The starting design is a 78-residue minibinder that lays two helices across a loop-rich surface of adenosine 5'-phosphosulfate reductase from Planctomycetota. All structures and binding effects described here are computed, not measured.

Target sequence: MARLTLADLADLNAQFEHSDPRDLIRWAKDLFGDRLAALSSMQKTGCAVCHMLSTLDLDIPVLFVDTGVLFPETYAHRDLIAEEYGLTIRTLTPELTMEEQTNQLGVLYLTPEGQAECCRMRKSDPLLAVADQYDAMISSLRRSDGGPRGRTPVLSPDPETNTLRINPLVTMADEELAAYLKDNAIPTNPLHEQGYATIGCNRCTTPVLPGEPKRAGRWRHLGPWSQYCGINPTDMMPPEQLSVDLPEDLIDRVLGRATDFVI

Starting design: QKFPLSLLQTRIDQSEEFIAGDEKILADFIAKVKAEADSSSDDTKATNAALIRQYKKSIAIDKEGLEIIKQQYVDSAQ

Folding the sequences together gives this model.
């Protein structure tokens, strides 16, 4: 095991900045094999990645974190995408039901301190429970999501899961995403048509009113400063803390250092 | 399950303040929608009605959470 830092990835990230998302996904599968998964919450960007996976014959599973309190429309959409695109969905669930959590800890999601614990238990912990099965995870993050995501690289180490995060859509503008969804007739969660710019748990998600930023409907009771949970490494950490521990030979293949001499 | 009464009281107070704030946000939006009705397209009116319905559902979920906290307070105070 050796450490791979964000700084180590600088040249590769510069090369990949303009790569086609499908080429990045194929590159990842070639390197990581069966230790690669995609993450999707079945929002617009996640469904775009799911479509790209369906056009590739690569057998990459999709991890879906079911908090137990998502919208009915989101569960129906997960099932629709799996069926339409022939994808393997691995649904990850918290150890406790929401009722069990509430009985043991009280209602958490209505207070600032409780919300962080709720998201850890219902989102982060289910992912961490399977994280050791993977060396890399594909996300659907885009810089146009705003806030800390504005500096998201194509490849980002995630110390929380100890995986390399691959962000194939990171440079995709809103207009490009909209065109991709339309041109490929990709189904989207019907809540998007009802004012939901982003969609999370039914406890912590409201519609966005006209003139508000996209994430104003997420954790509204916590104020404007805490609009992301900890599942995405660039949401929560300074860039200099981003690292992953991988086998040394795998790091060498990622960085293209497989040959150390000239003939 | 028994919880410290001071913790539950803090959660009740915060939840009541938050719900009141959300009700004011919704009331202000409803007033704005009514004031702009004559200049709004049919598509805008339908979108605003859906926003109001969904925002009301969100407040109802928060009120259900508050009732659970209040019951936990009663149960913990015995």
């Amino acid at each position: 095991m050796a450490r791979l830092t964000l700084a180590d990835l600088a040249d590769l990230n510069a090369q990949f900045e303009h790569s086609d998302p499908r080429d990045l996904i194929r590159w990842a599968k070639d390197l990581f094999g069966d230790r690669l998964a995609a993450l999707s919450s079945m929002q617009k960007t996640g469904c775009a990645v799911c479509h790209m996976l369906s056009t590739l014959d690569l057998d990459i599973p999709v991890l879906f974190v079911d908090t137990g309190v998502l919208f009915p429309e989101t569960y129906a959409h997960r099932d629709l995408i799996a069926e339409e695109y022939g994808l393997t969905i691995r649904t990850l669930t918290p150890e406790l039901t929401m009722e069990e959590q509430t009985n043991q800890l009280g209602v958490l999601y209505l207070t600032p301190e409780g919300q962080a614990e709720c998201c850890r238990m219902r989102k982060s912990d289910p992912l961490l429970a399977v994280a050791d099965q993977y060396d890399a995870m594909i996300s659907s993050l885009r810089r146009s999501d705003g806030g800390p995501r504005g500096r998201t690289p194509v490849l980002s180490p995630d110390p929380e899961t100890n995986t390399l995060r691959i962000n194939p859509l990171v440079t995709m503008a809103d207009e490009e995403l909209a065109a991709y969804l339309k041109d490929n007739a990709i189904p989207t969660n019907p809540l998007h048509e009802q004012g939901y710019a982003t969609i999370g748990c039914n406890r912590c998600t409201t519609p966005v009113l006209p003139g508000e930023p996209k994430r104003a409907g997420r954790w509204r009771h916590l104020g404007p400063w805490s609009q992301y949970c900890g599942i995405n490494p660039t949401d929560m950490m300074p860039p200099e803390q981003l690292s992953v521990d991988l086998p040394e030979d795998l790091i060498d293949r990622v960085l293209g250092r497989a040959t150390d001499f000239v003939i | 399950q028994k919880f410290p009464l001071s913790l539950l009281q803090t959660r009740i107070d915060q939840s009541e303040e938050f719900i009141a704030g959300d009700e004011k946000i919704l009331a202000d939006f409803i007033a704005k929608v009514k004031a702009e009705a004559d200049s709004s397209s049919d598509d805008t009116k339908a979108t605003n009605a859906a926003l109001i319905r969904q925002y009301k559902k969100s407040i109802a979920i928060d009120k259900e959470g508050l009732e659970i906290i209040k019951q936990q307070y009663v149960d913990s105070a015995q």

Binder positions run from 1 to 78, and every residue numbered above 100 is the target's. In helix 2, L51, Q54, Y55, S58 and I61 follow a target surface that includes Y196, R203, T206, P207, L209 and R220. Further along, D62 meets L110, I68 and I69 touch V107, and Q72 hydrogen-bonds to the backbone of T102. Helix 1 sets R11 against L105 and T111, F18 against H221, and F29 against L209 and P210. In the binder's N-terminal loop, F3 rests on Q104, L105 and G106.

Each design below is made from, and compared with, the best so far, called the incumbent.

## Design 1: L51Q/Q72T

L51Q/Q72T comes out far behind the starting design in the prediction. L51 lies against target G195 and P207, and glutamine makes that spot polar, while threonine may be too short for the hydrogen bond that Q72 makes to T102. The variant cannot be placed reliably on the target, so either edit could be responsible.

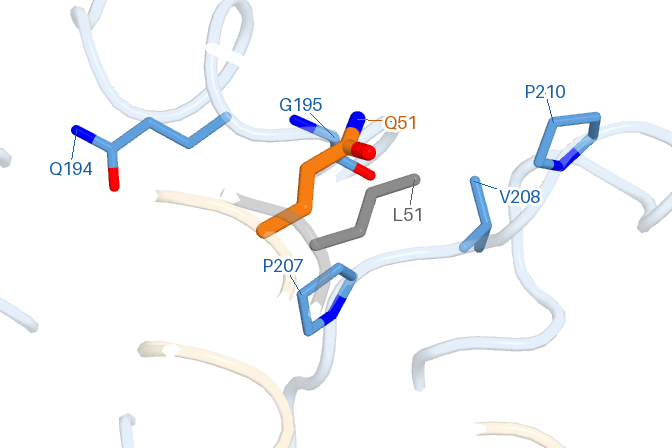
L51Q near target Q194, G195, P207, V208 and P210, with the old side chain gray, the new one orange and target residues blue. In every panel, a dashed line is a polar contact in that particular model; some don't hold up in repeat predictions, and the text doesn't count them.

## Design 2: Y55F/I69R

With Y55F/I69R, the design falls far behind in the prediction. Y55 touches target L209 and R220 and hydrogen-bonds to the latter; phenylalanine keeps its ring but lacks the hydroxyl. I69R brings a long, charged side chain to the nonpolar V107. No dependable bound structure emerges, and this pair alone cannot separate the two effects.

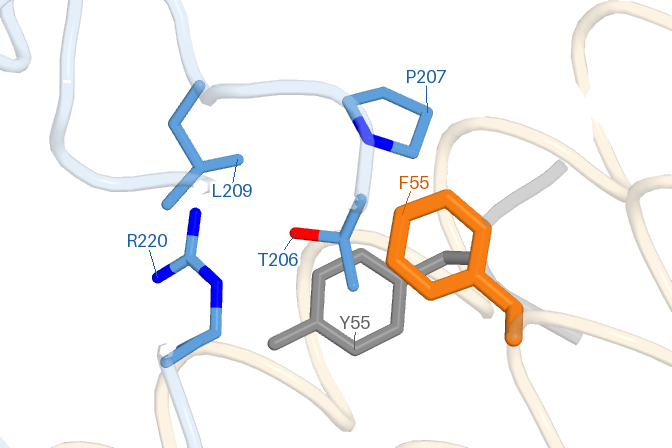
Y55F beside target T206, P207, L209 and R220.

## Design 3: N48R

N48R, in helix 2, comes out behind in the prediction. N48 has no lasting contact with the target, and the placement of the arginine variant is uncertain, so the contacts do not explain the loss.

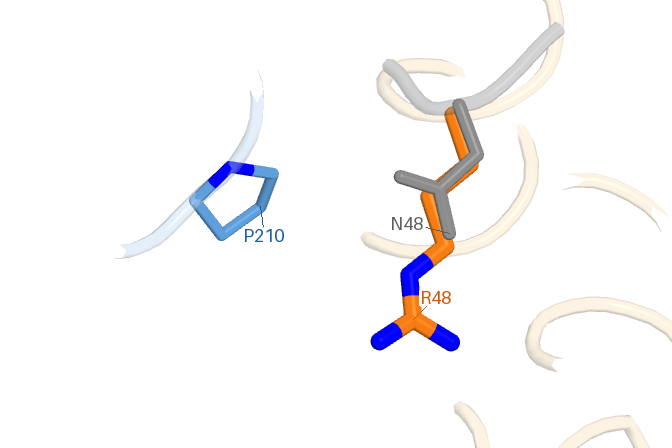
N48R with target P210.

## Design 4: Y55F

Y55F alone comes out far ahead in the prediction and becomes the incumbent. The hydrogen bond to target R220 disappears, but the ring stays against L209 and R220. In helix 1, Q14 now meets T111 and S15 meets L110. The site probably prefers a nonpolar group, since a partly buried hydroxyl can cost more in lost water contacts than its hydrogen bond repays. The result also points to I69R as the liability in design 2.

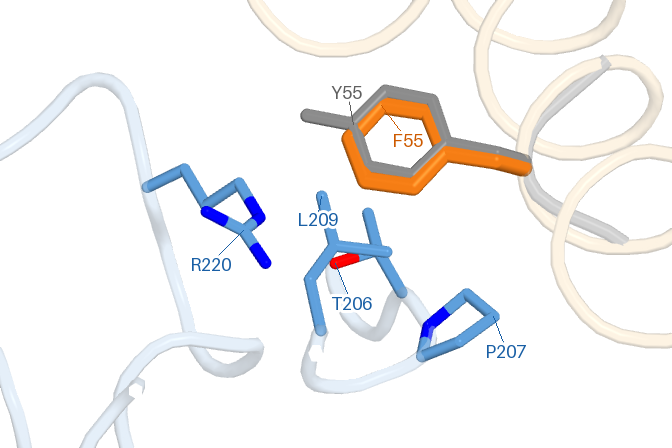
Y55F among target T206, P207, L209 and R220.

## Design 5: Q1D/R11W

The prediction puts Q1D/R11W far behind the incumbent. Q1 only grazes target N103, whereas R11 hydrogen-bonds to the backbone of L105 and leans on T111. A bulky tryptophan at the more engaged position is the likelier cause, though the edits come together and the model finds no reliable binding arrangement.

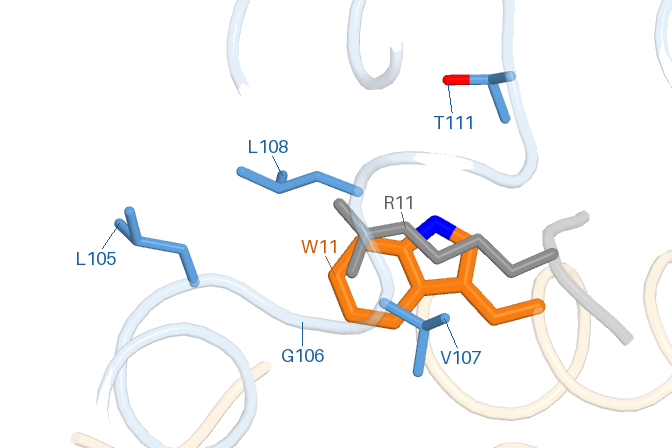
R11W near target L105, G106, V107, L108 and T111.

## Design 6: A50T/D62K

A50T/D62K comes out ahead in the prediction, and both helix 2 edits are carried forward. T50 reaches target Q194, where alanine has no stable contact. K62 touches L110 as aspartate does, but offers a longer hydrocarbon stem, which may suit a leucine better. Elsewhere, F55 gains P207 and F18 loses a contact with L110. Neither edit can be credited alone.

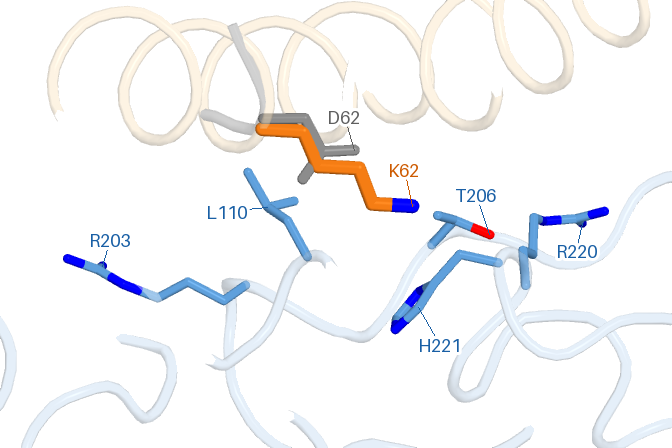
D62K with target L110, R203, T206, R220 and H221.

## Design 7: R11F

R11F lands far behind in the prediction. Phenylalanine's side chain cannot replace arginine's hydrogen bond to the target's L105 backbone, and the variant has no trustworthy position on the target. As a single edit, it suggests that a rigid, nonpolar ring fits poorly beside L105 and T111, in line with design 5.

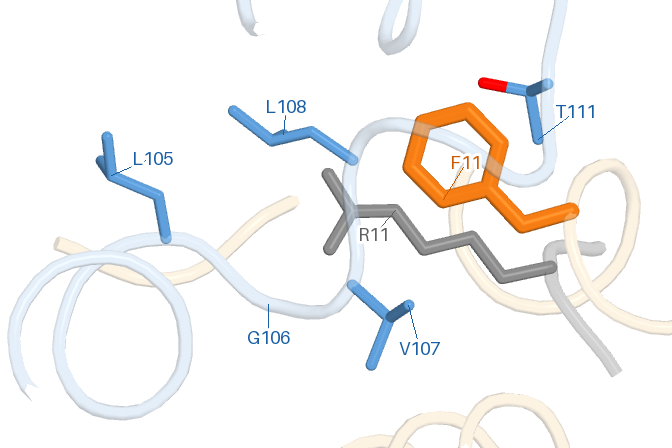
R11F beside target L105, G106, V107, L108 and T111.

## Design 8: R11H/F55L

For R11H/F55L, the predicted result is far behind the incumbent. H11 still touches target T111 but lacks the hydrogen bond to L105. L55 keeps P207 while giving up L209 and R220, perhaps because a short, branched side chain cannot span the patch. Both sites lose contacts, and their shares of the cost are unknown.

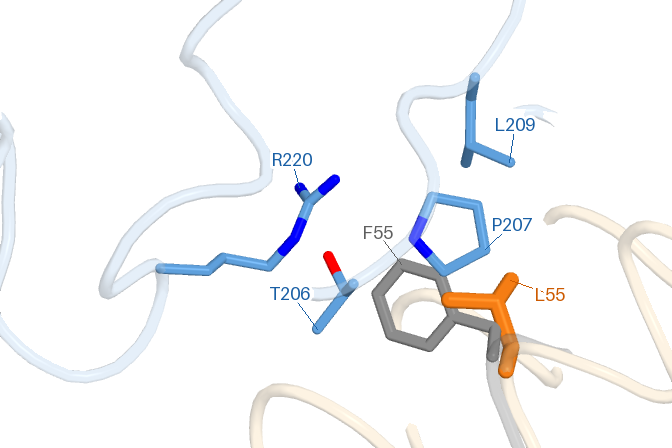
F55L with target T206, P207, L209 and R220.

## Design 9: S58N/I69W

S58N/I69W comes out far behind in the prediction. Locally, both edits add contacts: N58 keeps target T206 and hydrogen-bonds to the T205 backbone, while W69 covers G106 as well as V107. F18 and I25 also gain contacts. However, F3 loses Q104, R11 loses its bond to L105, and Q14 leaves T111. The added bulk may shift the binder off this part of the target.

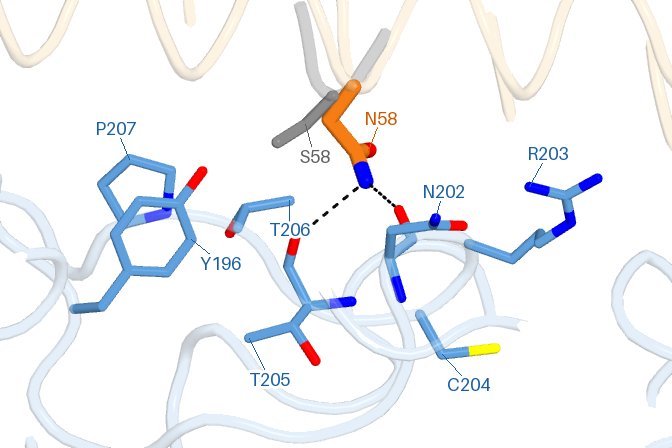
S58N near target Y196, N202, R203, C204, T205, T206 and P207.

## Design 10: F55M

F55M comes out about level in the prediction, so the incumbent keeps F55. Methionine holds target P207 and R220 but not L209, and I61 loses N202. A long, flexible, nonpolar side chain apparently serves here about as well as an aromatic ring.

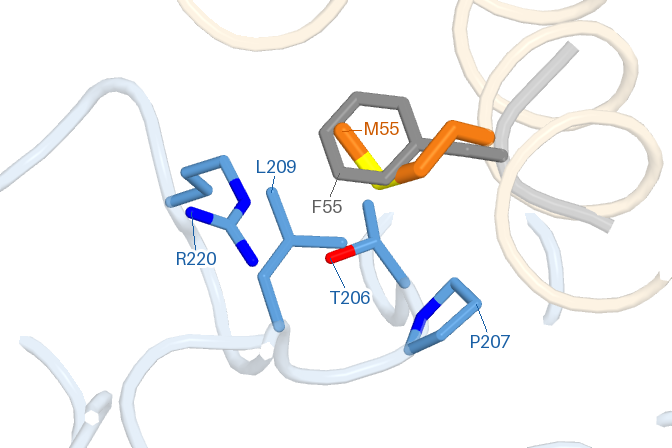
F55M beside target T206, P207, L209 and R220.

## Design 11: R11N/F18R

The prediction leaves R11N/F18R roughly even with the incumbent, which stays. N11 touches target T111 without bonding to L105. R18 gives up P112 but remains against H221 and hydrogen-bonds to its backbone, and K62 also reaches H221. A gain at one site may offset a loss at the other, or both edits may be nearly neutral. In this pairing, at least, R11 is replaceable.

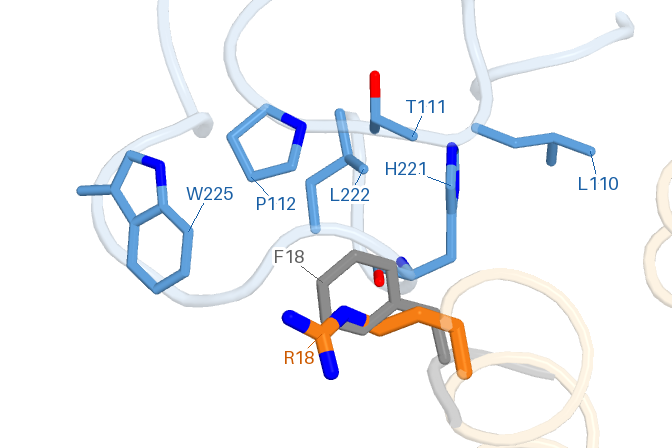
F18R near target L110, T111, P112, H221, L222 and W225.

## Design 12: T10K/S15A

T10K/S15A, both in helix 1, moves ahead in the prediction and becomes the incumbent. T10 has no regular partner, whereas K10 just brushes target E113, with a possible charge attraction. A15 keeps serine's contact with L110, and alanine is both less polar and a better helix former. Q1 gains Q104 and F18 regains L110. Either edit, or both, could supply the benefit.

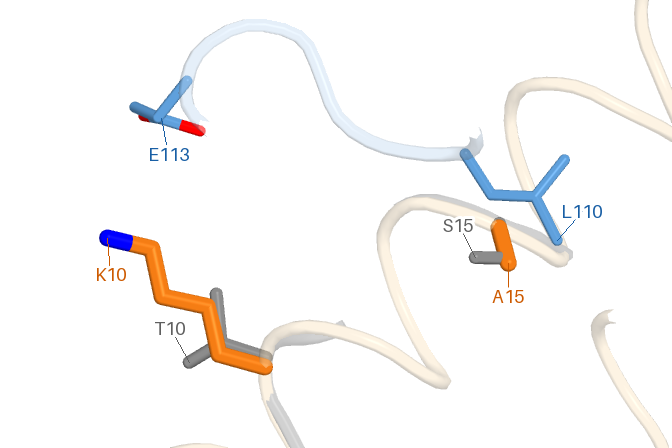
S15A and T10K with target L110 and E113.

## Design 13: F3Y

F3Y comes out behind in the prediction. Tyrosine stays against target Q104 and L105 and trades the packing against G106 for hydrogen bonds to the backbones of N103 and G106. As at position 55, the bonds may not repay the cost of drawing a hydroxyl out of water.

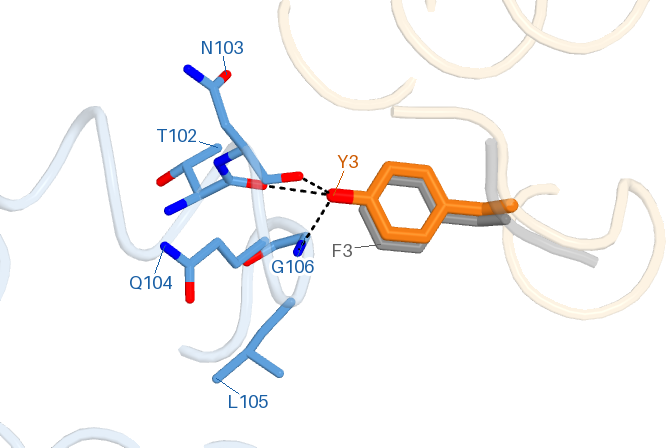
F3Y beside target T102, N103, Q104, L105 and G106.

## Design 14: Q54F/G65I

With Q54F/G65I, the design drops behind in the prediction. F54 lies against target Q194 and Y196 but loses glutamine's hydrogen bonds to both, along with the P207 contact. G65 only skims the target, while I65 presses on V107 and R203. In helix 1, R11 moves from T111 to L110, and Q14 and A15 lose their contacts. Lost polar pairing and crowding by isoleucine are both plausible causes.

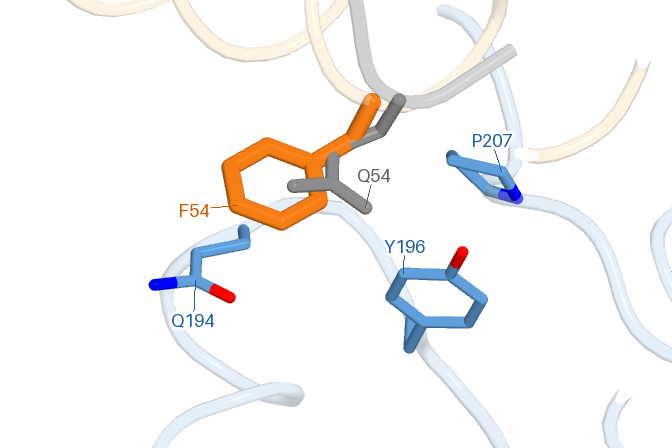
Q54F with target Q194, Y196 and P207.

## Design 15: S58N

On its own, S58N finishes about level in the prediction and is not kept. Asparagine retains target T206 and adds hydrogen bonds to the backbones of N202 and T205, to no clear advantage. Its neutrality suggests that I69W is the main problem in design 9, although the incumbent has since changed.

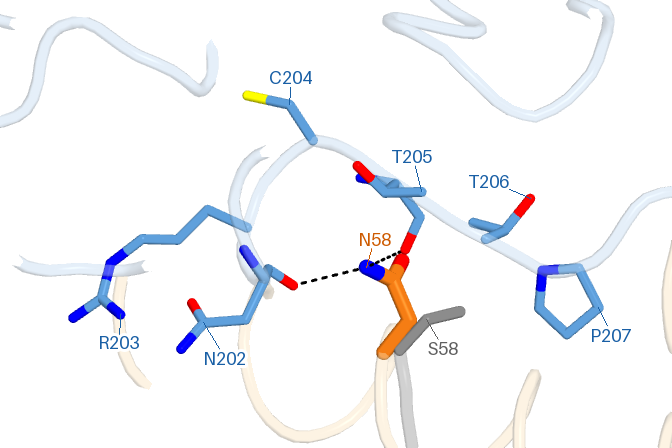
S58N beside target N202, R203, C204, T205, T206 and P207.

## Design 16: F3V

F3V ends up behind the incumbent in the prediction. Valine keeps none of phenylalanine's steady contacts with target Q104, L105 and G106, and Q1 loses Q104 too. Together with F3Y, this suggests that the position needs both reach and a nonpolar tip.

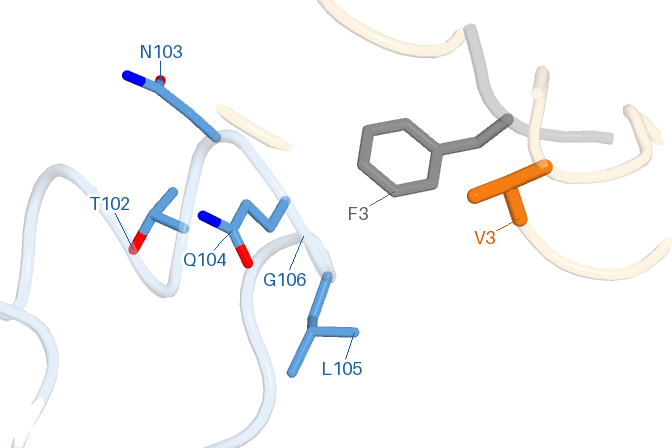
F3V near target T102, N103, Q104, L105 and G106.

## Design 17: I69D/Q72E

I69D/Q72E comes out far behind in the prediction. D69 still touches target V107 and hydrogen-bonds to its backbone, but sets a charge beside a nonpolar side chain. E72 loses the bond to the T102 backbone, possibly because glutamate lacks glutamine's donor group. Q1 and F3 also lose Q104, and F18 loses L110. The cost cannot be assigned to either edit alone.

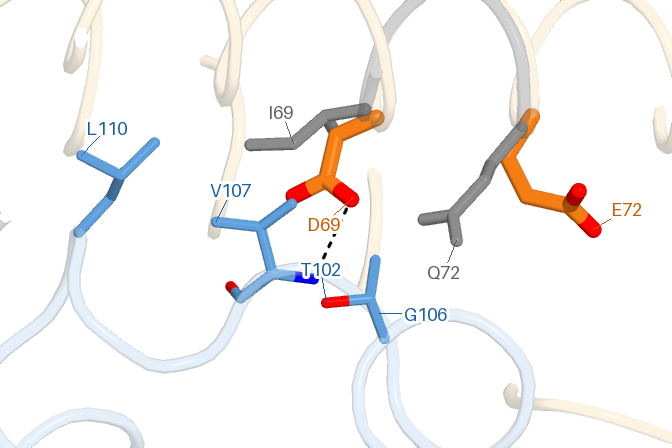
I69D and Q72E with target T102, G106, V107 and L110.

## The resulting binder

The best overall is design 12, which carries T10K/S15A/A50T/Y55F/D62K. It comes out far ahead of the starting design in the prediction, with a confidently modelled interface.

Final sequence: QKFPLSLLQKRIDQAEEFIAGDEKILADFIAKVKAEADSSSDDTKATNATLIRQFKKSIAIKKEGLEIIKQQYVDSAQ

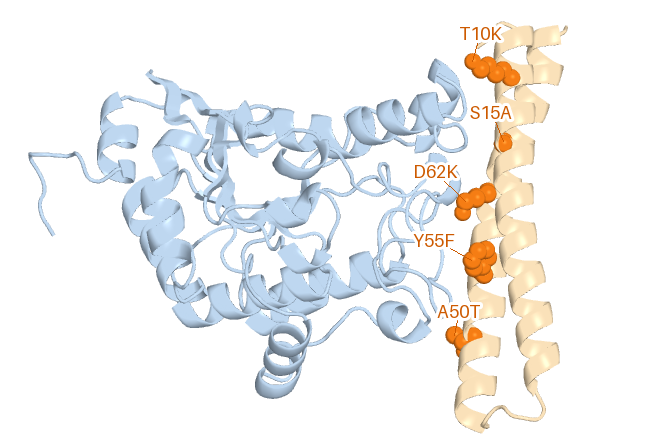
The whole final complex, with the target pale blue, the binder pale orange and side chains that differ from the start as orange spheres.

Against this target, the predictions favor a sizeable nonpolar side chain at binder position 55, facing T206, P207, L209 and R220. Phenylalanine and methionine fare similarly, and tyrosine much worse. Position 3 prefers phenylalanine to tyrosine or valine against Q104, L105 and G106. Position 11 appears to want a polar, nonaromatic residue: arginine reaches the L105 backbone, and asparagine is tolerated alongside F18R.

Evidence from paired edits is less specific. It favors keeping L51 and I69 aliphatic, with I69 against V107, and keeping Q54 for its hydrogen bonds to Q194 and Y196 and Q72 for its bond to T102. A50T/D62K and T10K/S15A each help as a pair, placing K62 and A15 against L110.

The predictions argue against rings at position 11, charge or great bulk at position 69, and hydroxyls on the rings at positions 3 and 55. Extra hydrogen bonds are no guarantee of progress here, and the favored designs keep well-fitted nonpolar contacts while both helices and the N-terminal loop stay seated on the target.